Minibinder design against Neolewinella beta-hydroxyacyl-ACP dehydratase

This site on beta-hydroxyacyl-ACP dehydratase from Neolewinella poses a mixed chemical problem. Aliphatic side chains, aromatic rings, backbone polar groups and charges lie close together across helices, strands and loops, and a small helical binder has to accommodate them all. Every structure here is computed, and every statement about binding is inferred from those structures, with nothing measured.

Target sequence: MHFINTLFTVKSQTLSAAGGNFLLAINAAHPIYRGHFPDNPITPGVCSLEIITQLAAAHYSGLEKPVEVESIKYLGFVNPLQTPEVTVEISISNLGGEDWRLRGTLSADQKPAVKMVAKYRVTSPTVNLKYHD

Starting binder, 63 residues: MSELDRLLEELEAAKTPEERARAYRKLIRELAKEFGGKLSEEMIEEGVAQYLNAMNASDYPFR

The two are predicted to dock like this:
């Protein structure tokens, strides 16, 4: 989705075959915040879910679309005026055969705000870190 | 103009807490479509409720 890439910008990342850590800047001027009072914009939790899955899709072959979202937890609010940068940690594990699990956490000020667990079916023999140069 | 663009314009145009809540519910549901039906109705409604509670808190400090 074009929309989510205008809301979050990756500032730095560390990637491995088993997952990654991402530092994201939040665009506090994004249209999604214009309906809030000026002092208290809140990032919708579904946007946090979307950036988690999009980071997995962008960096790991076969993780373009989950076959199941197993759980979500909304643990706190994200206000980009208070926390203009957030972190995402993802981990990827094989469940056996073609079944893989993504675990993702978006954290503000080192406190988890949103967590998700999703399942993928991957027909290639491994989930591989994508190389983009 | 995409549906998300139209919903964002509706959100920006909202003048009351009730109008804002309606616009945000539509927006959250539209965003959830990115998951291709893999977010259950319960998961979508939890996300709507999470957001609406945040909006109520910002409208009145002790609500």
């Amino acid at each position: 989705m074009h929309f989510i890439n205008t809301l979050f910008t990756v500032k730095s990342q560390t990637l491995s075959a088993a997952g990654g850590n991402f530092l994201l800047a939040i665009n506090a001027a994004h249209p999604i915040y214009r309906g809030h009072f000026p002092d208290n914009p809140i990032t919708p939790g579904v946007c946090s879910l979307e950036i988690i899955t999009q980071l997995a899709a962008a960096h790991y072959s076969g993780l373009e679309k989950p076959v199941e979202v197993e759980s979500i937890k909304y643990l706190g609010f994200v206000n980009p005026l208070q926390t203009p940068e957030v972190t995402v940690e993802i981990s990827i594990s094989n469940l056996g055969g073609e079944d893989w699990r993504l675990r993702g956490t978006l954290s503000a000020d080192q406190k988890p705000a949103v967590k998700m667990v999703a399942k993928y079916r991957v027909t290639s023999p491994t989930v591989n870190l994508k190389y983009h140069d | 103009m995409s549906e998300l663009d139209r919903l964002l314009e509706e959100l920006e145009a909202a003048k009351t807490p009730e109008e804002r809540a309606r616009a945000y519910r539509k927006l959250i549901r539209e965003l959830a479509k990115e998951f291709g039906g893999k977010l259950s109705e319960e998961m979508i409604e939890e996300g709507v409720a999470q957001y609406l509670n945040a909006m109520n808190a910002s409208d009145y400090p002790f609500r």

At the start, the binder's first helix lies along target F3, I32 and R34. Its second covers target V46, L49 and E50, and its third reaches target H36 and the strand around I72 and Y74. A script chooses the mutations, and each variant is compared with the parent sequence, meaning the best design so far. Mutations always refer to the binder.

Relative to the parent sequence, M43Q+D59G is predicted to bind about the same. In the third helix, binder M43 lies across target V69, S71 and I72. Glutamine keeps the I72 contact and hydrogen bonds to the V69 backbone, perhaps offsetting the lost nonpolar surface. Binder D59 only grazes target F37, so glycine gives up little. Neither mutation is kept.

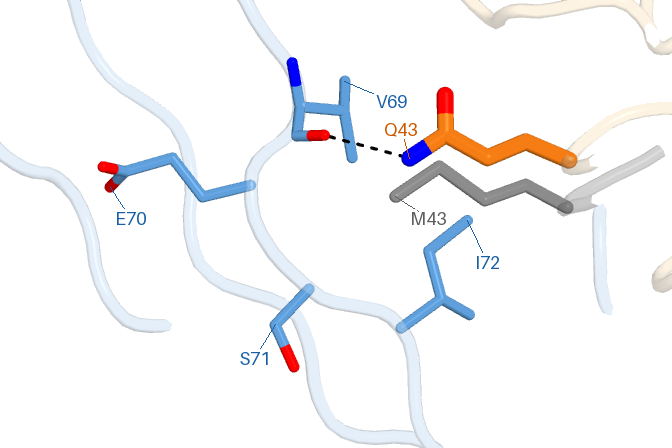
M43Q beside target V69, E70, S71 and I72, with the old side chain gray, the new one orange and target residues blue. These views use one predicted model apiece and draw its polar contacts as dashes; some don't hold up in repeat predictions, and the text doesn't count them.

With L4M+R20I, the binder is predicted to hold the target far less strongly. Binder L4, in the first helix, rests against target F3, while R20, in the second, brushes target G35. The variant cannot be placed reliably on the target, so there are no new contacts to explain the loss. The parent sequence stands.

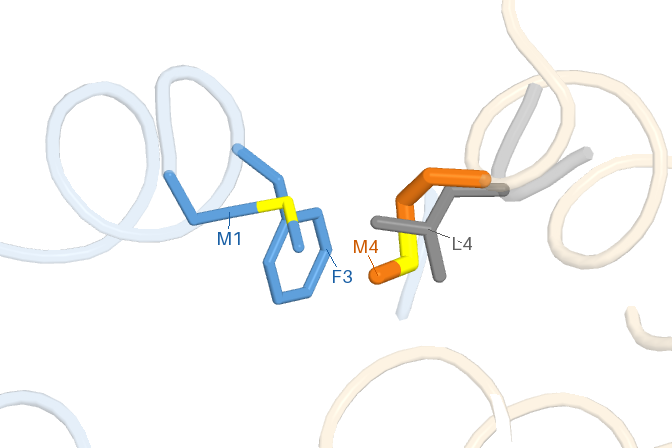
L4M near target M1 and F3, with the variant overlaid on the earlier pose.

Between G37L+M55K and the parent sequence, the predicted advantage goes to the variant. Neither loop position has a steady contact beforehand. Binder L37 now meets target L49, a natural pairing of aliphatic side chains, and nearby binder F35 gains target F3 and V46. Binder E34 also no longer sits close to the like-charged target E50. Since K55 only skims target F37, the leucine is the likelier contributor, though it is not tested alone. Both mutations enter the parent sequence.

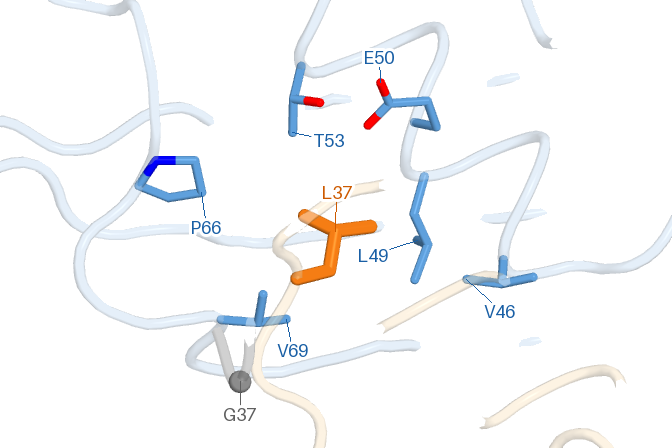
G37L among target V46, L49, E50, T53 and V69, with the old binder overlaid on the new pose.

L39W+G47M is expected to disfavor complex formation strongly. In the parent sequence, binder loop residue L39 leans on target V69, and G47 in the third helix lies just within reach of target Y74. Both replacements add bulk and may crowd the interface, but the variant has no dependable pose in which to check this. It is dropped.

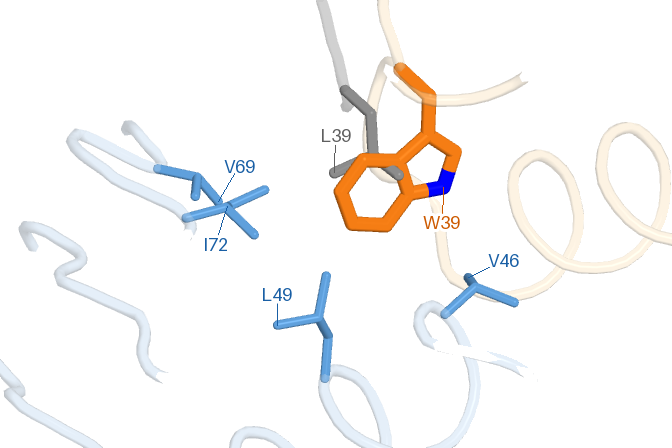
L39W with target V46, L49, V69 and I72.

According to the prediction, E12K+S58M binds much like the parent sequence. Lysine in the first helix gives up the salt bridge from binder E12 to target R34 and hardly reaches R34 or G35. In the tail, methionine keeps the serine's contact with target N40 and adds I42. Either the changes cancel or neither matters much, and neither is kept.

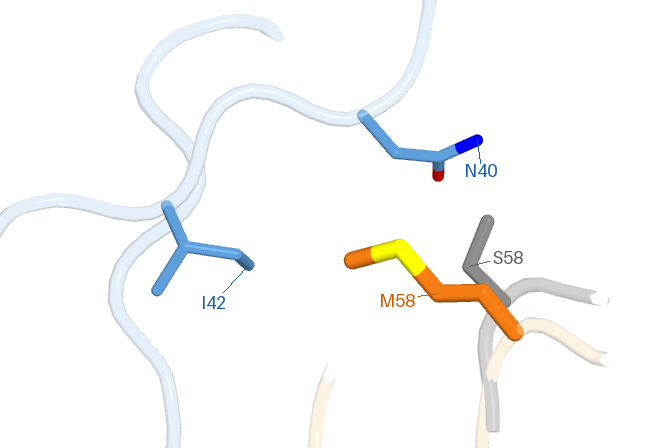
S58M next to target N40 and I42.

After L4I+K55A, the predicted affinity is about the same. Isoleucine, which branches closer to the backbone, loses the contact that binder L4 makes with target F3. Alanine settles against target F37, which the lysine only skims. One small nonpolar contact may be replacing another, and the parent sequence is unchanged.

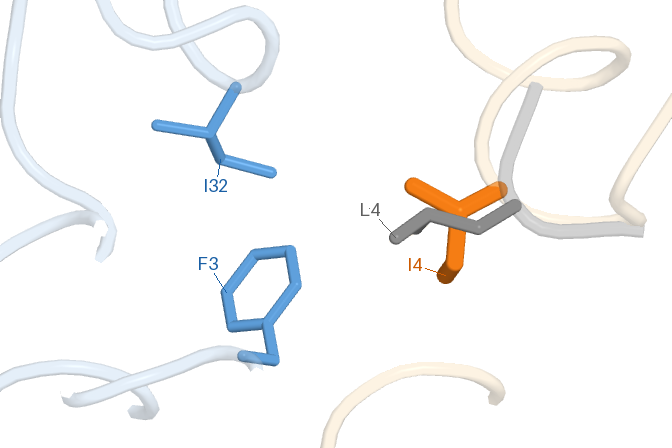
L4I near target F3 and I32.

Compared with the parent sequence, I28L+F35Y is predicted to bind far worse. Both positions are in the second helix, where L28 gains a contact with target V46. Binder F35 sits among target F3, V46, C47 and E50, but tyrosine keeps only E50 and turns toward target I4. A hydroxyl may be hard to bury in this mostly nonpolar spot, although the leucine could share the blame. Both are discarded.

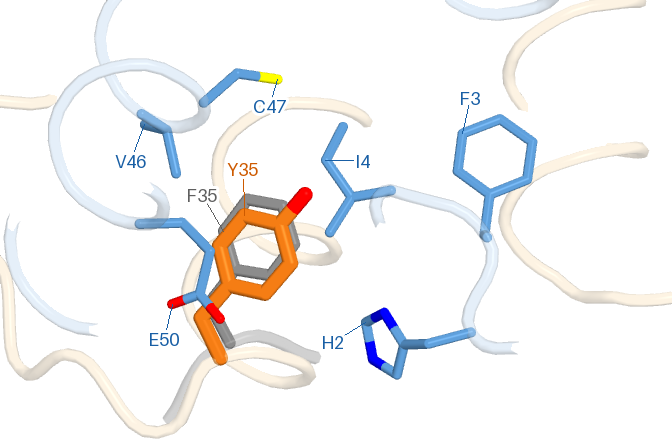
F35Y among target F3, I4, V46, C47 and E50.

If the binder carries Q50F, it is expected to bind the target more strongly. In the third helix, binder Q50 touches target Y74 and F77 and hydrogen bonds to the G76 backbone. Phenylalanine forfeits that bond but spreads over target Y74, L75, G76 and F77, while binder Y24 gains target H36. This mutation stands alone, so the gain belongs to it, plausibly because a ring covers this aromatic patch better than an amide. Q50F joins the parent sequence.

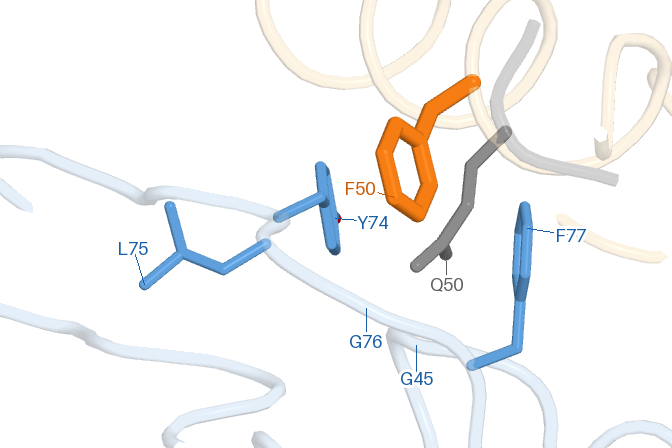
Q50F against target G45, Y74, L75, G76 and F77.

K38G+K55L against the parent sequence is a predicted tie. Glycine removes the faint contact between binder K38 and target V69. Binder K55 has no steady partner at this stage, and leucine merely brushes target N40 and I42. Both loop positions appear peripheral, and the lysines stay.

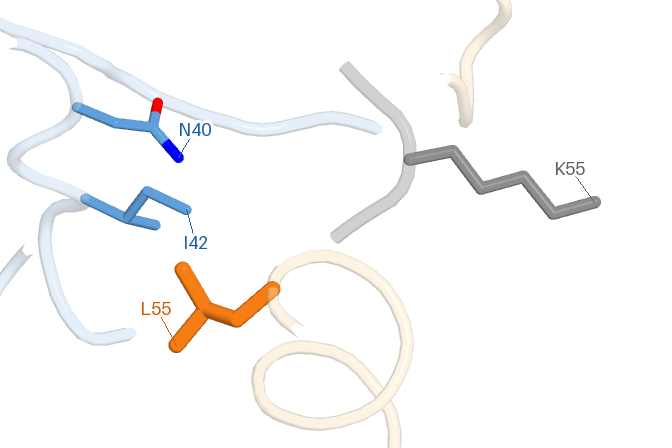
K55L near target N40 and I42, with the old binder overlaid on the new pose.

E9I+A54V is expected to favor complex formation. Binder E9, in the first helix, grazes target R34, and A54, just past the third, touches target F77, yet neither replacement has a steady contact. Elsewhere, binder L4 gains target I32 and the salt bridge from binder E12 to target R34 disappears. These contacts do not explain the improvement, which may be indirect. Both mutations are carried forward.

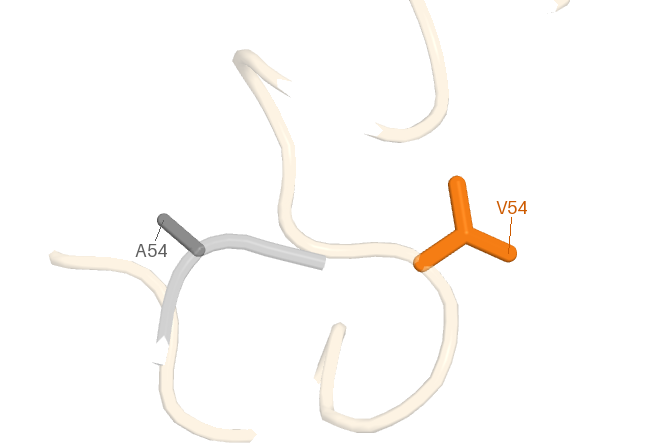
A54V, with the old binder overlaid on the new pose and no target residue close enough to draw.

The N53K variant is predicted to bind worse than the parent sequence. Neither asparagine nor lysine at this loop position steadily touches the target. The differences appear along the first helix, where binder L4, L11 and E12 lose target I32, F37 and P38 respectively, while the salt bridge to target R34 returns. How the mutation causes this is unclear. N53 is retained.

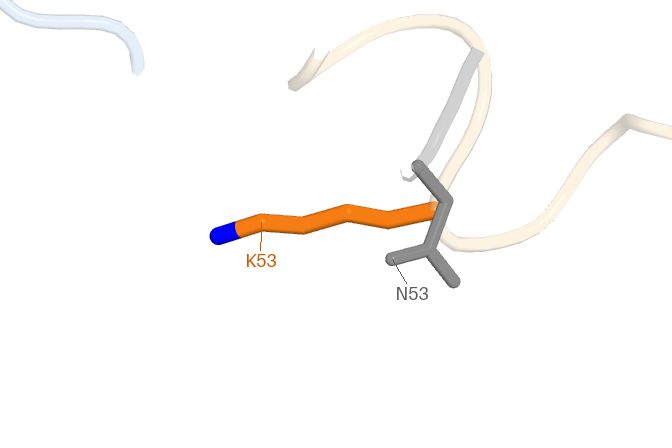
N53K, with no target residue close enough to draw.

After N53K+V54A, the computed affinity is lower. The restored alanine touches target I42 and F77, which the valine does not, and the lysine just reaches F77. Binder L4 and L11 again lose target I32 and F37. Since N53K is also unfavorable alone, the lysine may account for the loss, and the alanine's contacts do not rescue it. The parent sequence stands.

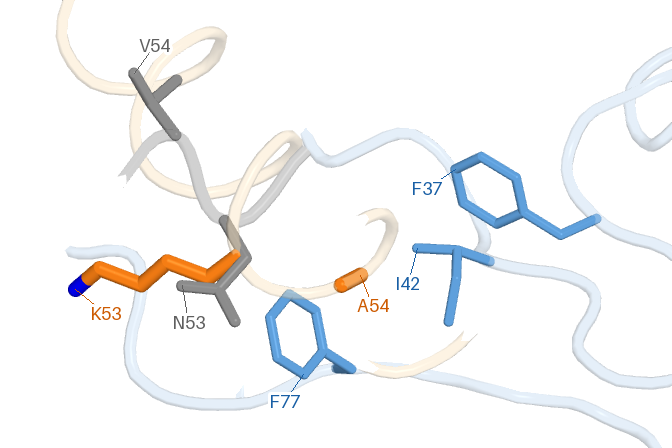
V54A and N53K near target F37, I42 and F77, with the old binder overlaid on the new pose.

Relative to the parent sequence, L4V+G47D is predicted to bind worse. The shorter valine loses target I32 and scarcely reaches F3. Aspartate, in place of a glycine that only brushes target Y74, contacts target G45 and Y74 and hydrogen bonds to the backbone of G45 and V46. The pose shifts, however, and binder L8, L11 and E12 lose contacts. The new bonds may not repay that movement and the burial of a charge. Neither mutation is kept.

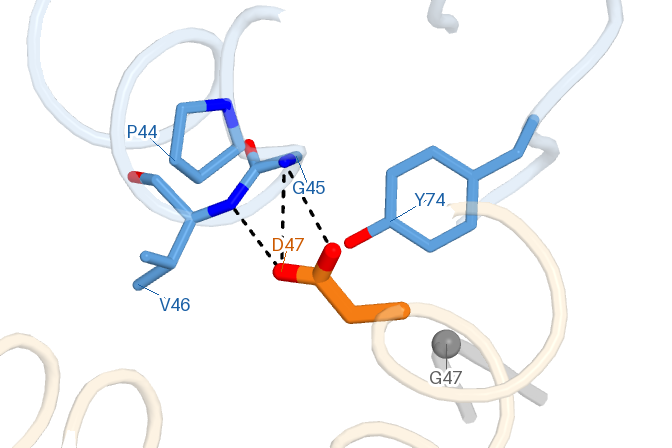
G47D beside target P44, G45, V46 and Y74.

With L4M+F35Q, the binder is expected to bind much less strongly. Methionine holds neither target F3 nor I32. Glutamine leaves target F3, V46 and C47 and lies against the polar E50 and Q54, and the pose moves. Both mutations withdraw nonpolar contact from target F3, a plausible cause that cannot be assigned to either alone. The variant is dropped.

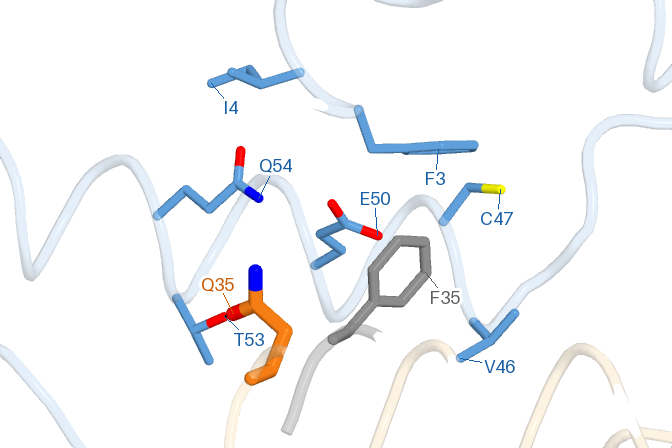
F35Q with target F3, V46, C47, E50 and Q54.

Between A32F+F35V and the parent sequence, the parent has a large predicted advantage. The ring at binder position 32 in the second helix rests on target V46, which alanine hardly reaches. Valine at position 35, though, retains only a faint contact with target E50. The binder shifts and its L37 loses target L49. A nonpolar side chain at 35 seems insufficient if it is small, even with a new ring nearby. Both are discarded.

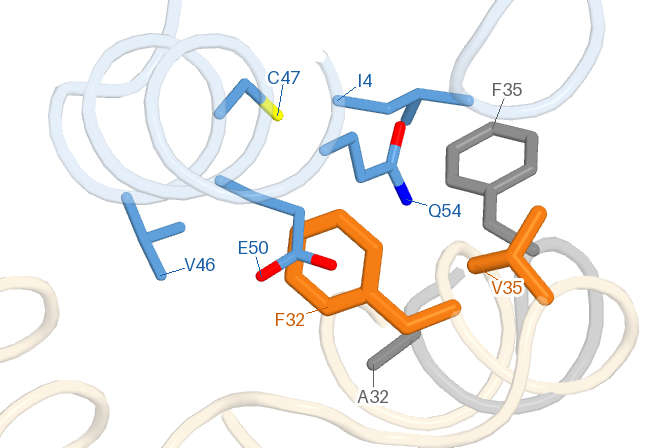
F35V and A32F near target V46, C47 and E50, with the old binder overlaid on the new pose.

Y24I+L37M is expected to leave complex formation about unchanged. Isoleucine in the second helix loses the tyrosine's hydrogen bond to target H36 but still touches target F37, and binder L27 picks up H36. Methionine keeps the leucine's contact with target L49 and extends to E50. Preserved nonpolar coverage may explain the tie, and the parent sequence stays.

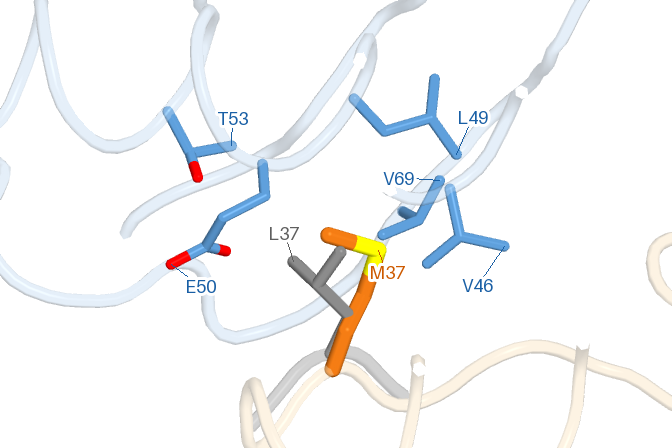
L37M among target V46, L49, E50, T53 and V69.

The I28V+K55L variant is predicted to bind the target worse than the parent sequence does. Valine, one carbon shorter, loses the contact between binder I28 and target V46. Leucine gains target F37 and I42, but binder L4, L8 and L11 lose their earlier partners. K55L has already appeared in a neutral pair, which casts suspicion on the valine without isolating it. Neither is kept.

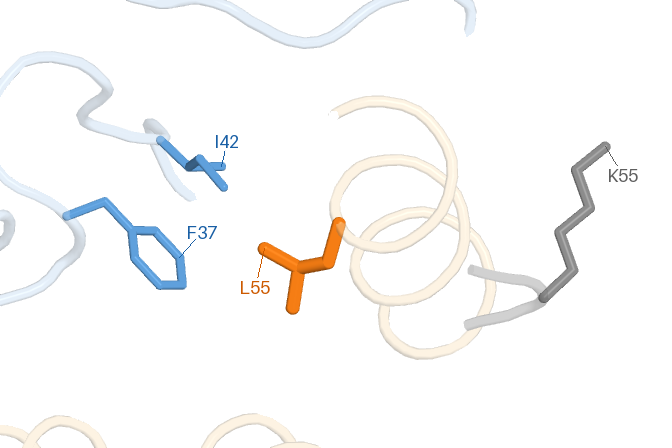
K55L beside target F37 and I42, with the old binder overlaid on the new pose.

After L39F+G47F, the modelled affinity is far lower. Binder F39 trades target V69 for V46 and L49, while F47 presses against target G45, V46, I72 and Y74, where glycine only skims Y74. The pose shifts and binder L4, L8 and L11 lose contacts. As with L39W+G47M, the added bulk may displace the binder. The variant is dropped.

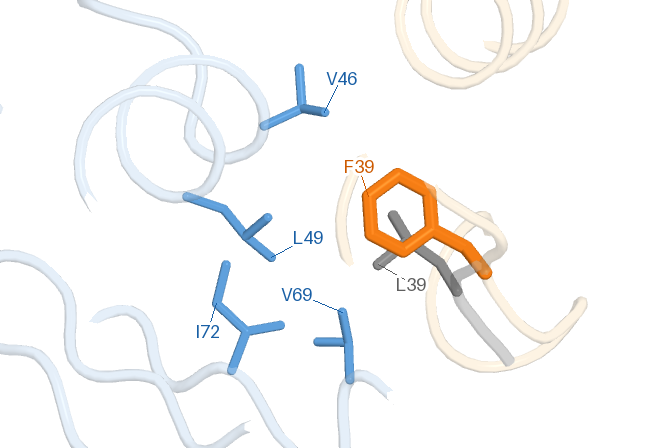
L39F with target V46, L49, V69 and I72.

The best design overall carries E9I+G37L+Q50F+A54V+M55K. It has a confidently modelled interface and is predicted to bind far better than the starting binder.

Final sequence: MSELDRLLIELEAAKTPEERARAYRKLIRELAKEFGLKLSEEMIEEGVAFYLNVKNASDYPFR

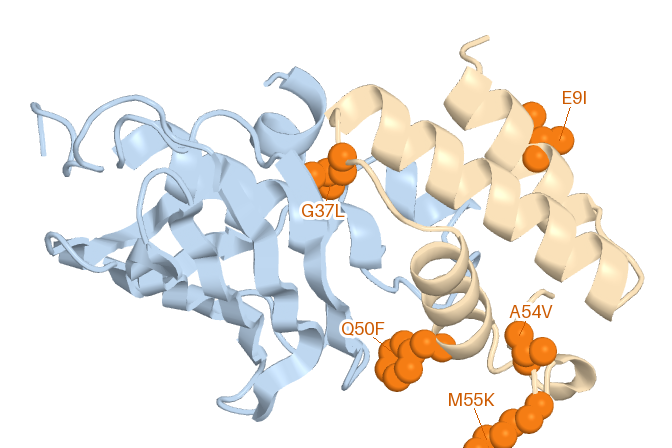
The final complex, with the target pale blue, the binder pale orange and side chains that differ from the start as orange spheres.

The predictions favor a largely nonpolar interface with well-placed rings. Binder position 35 appears to need phenylalanine against target F3, V46 and C47, since every replacement occurs in a variant predicted to be much weaker, though always with a second mutation. Phenylalanine at binder position 50, covering target Y74 through F77, is the one gain traced to a single change, and binder Y51 shares that patch. Binder L4, L8, I28 and L31 supply aliphatic cover for target F3, I32 and V46. Leucine or methionine at binder position 37 suits target L49, while binder L39 and M43 cover the strand around target V69. Binder L11, Y24, L52, Y60 and F62 gather around target F37.

The predictions favor keeping glycine at binder position 47 and leucine at 39, since variants with larger residues there all fare worse. They also argue against lysine at 53 and, less directly, against methionine at 4 or shortening 4 or 28 to valine. Position 55 seems tolerant, and neither the salt bridge to target R34 nor the hydrogen bond to target H36 appears essential. Extra contacts that come with a shifted pose bring no predicted benefit here.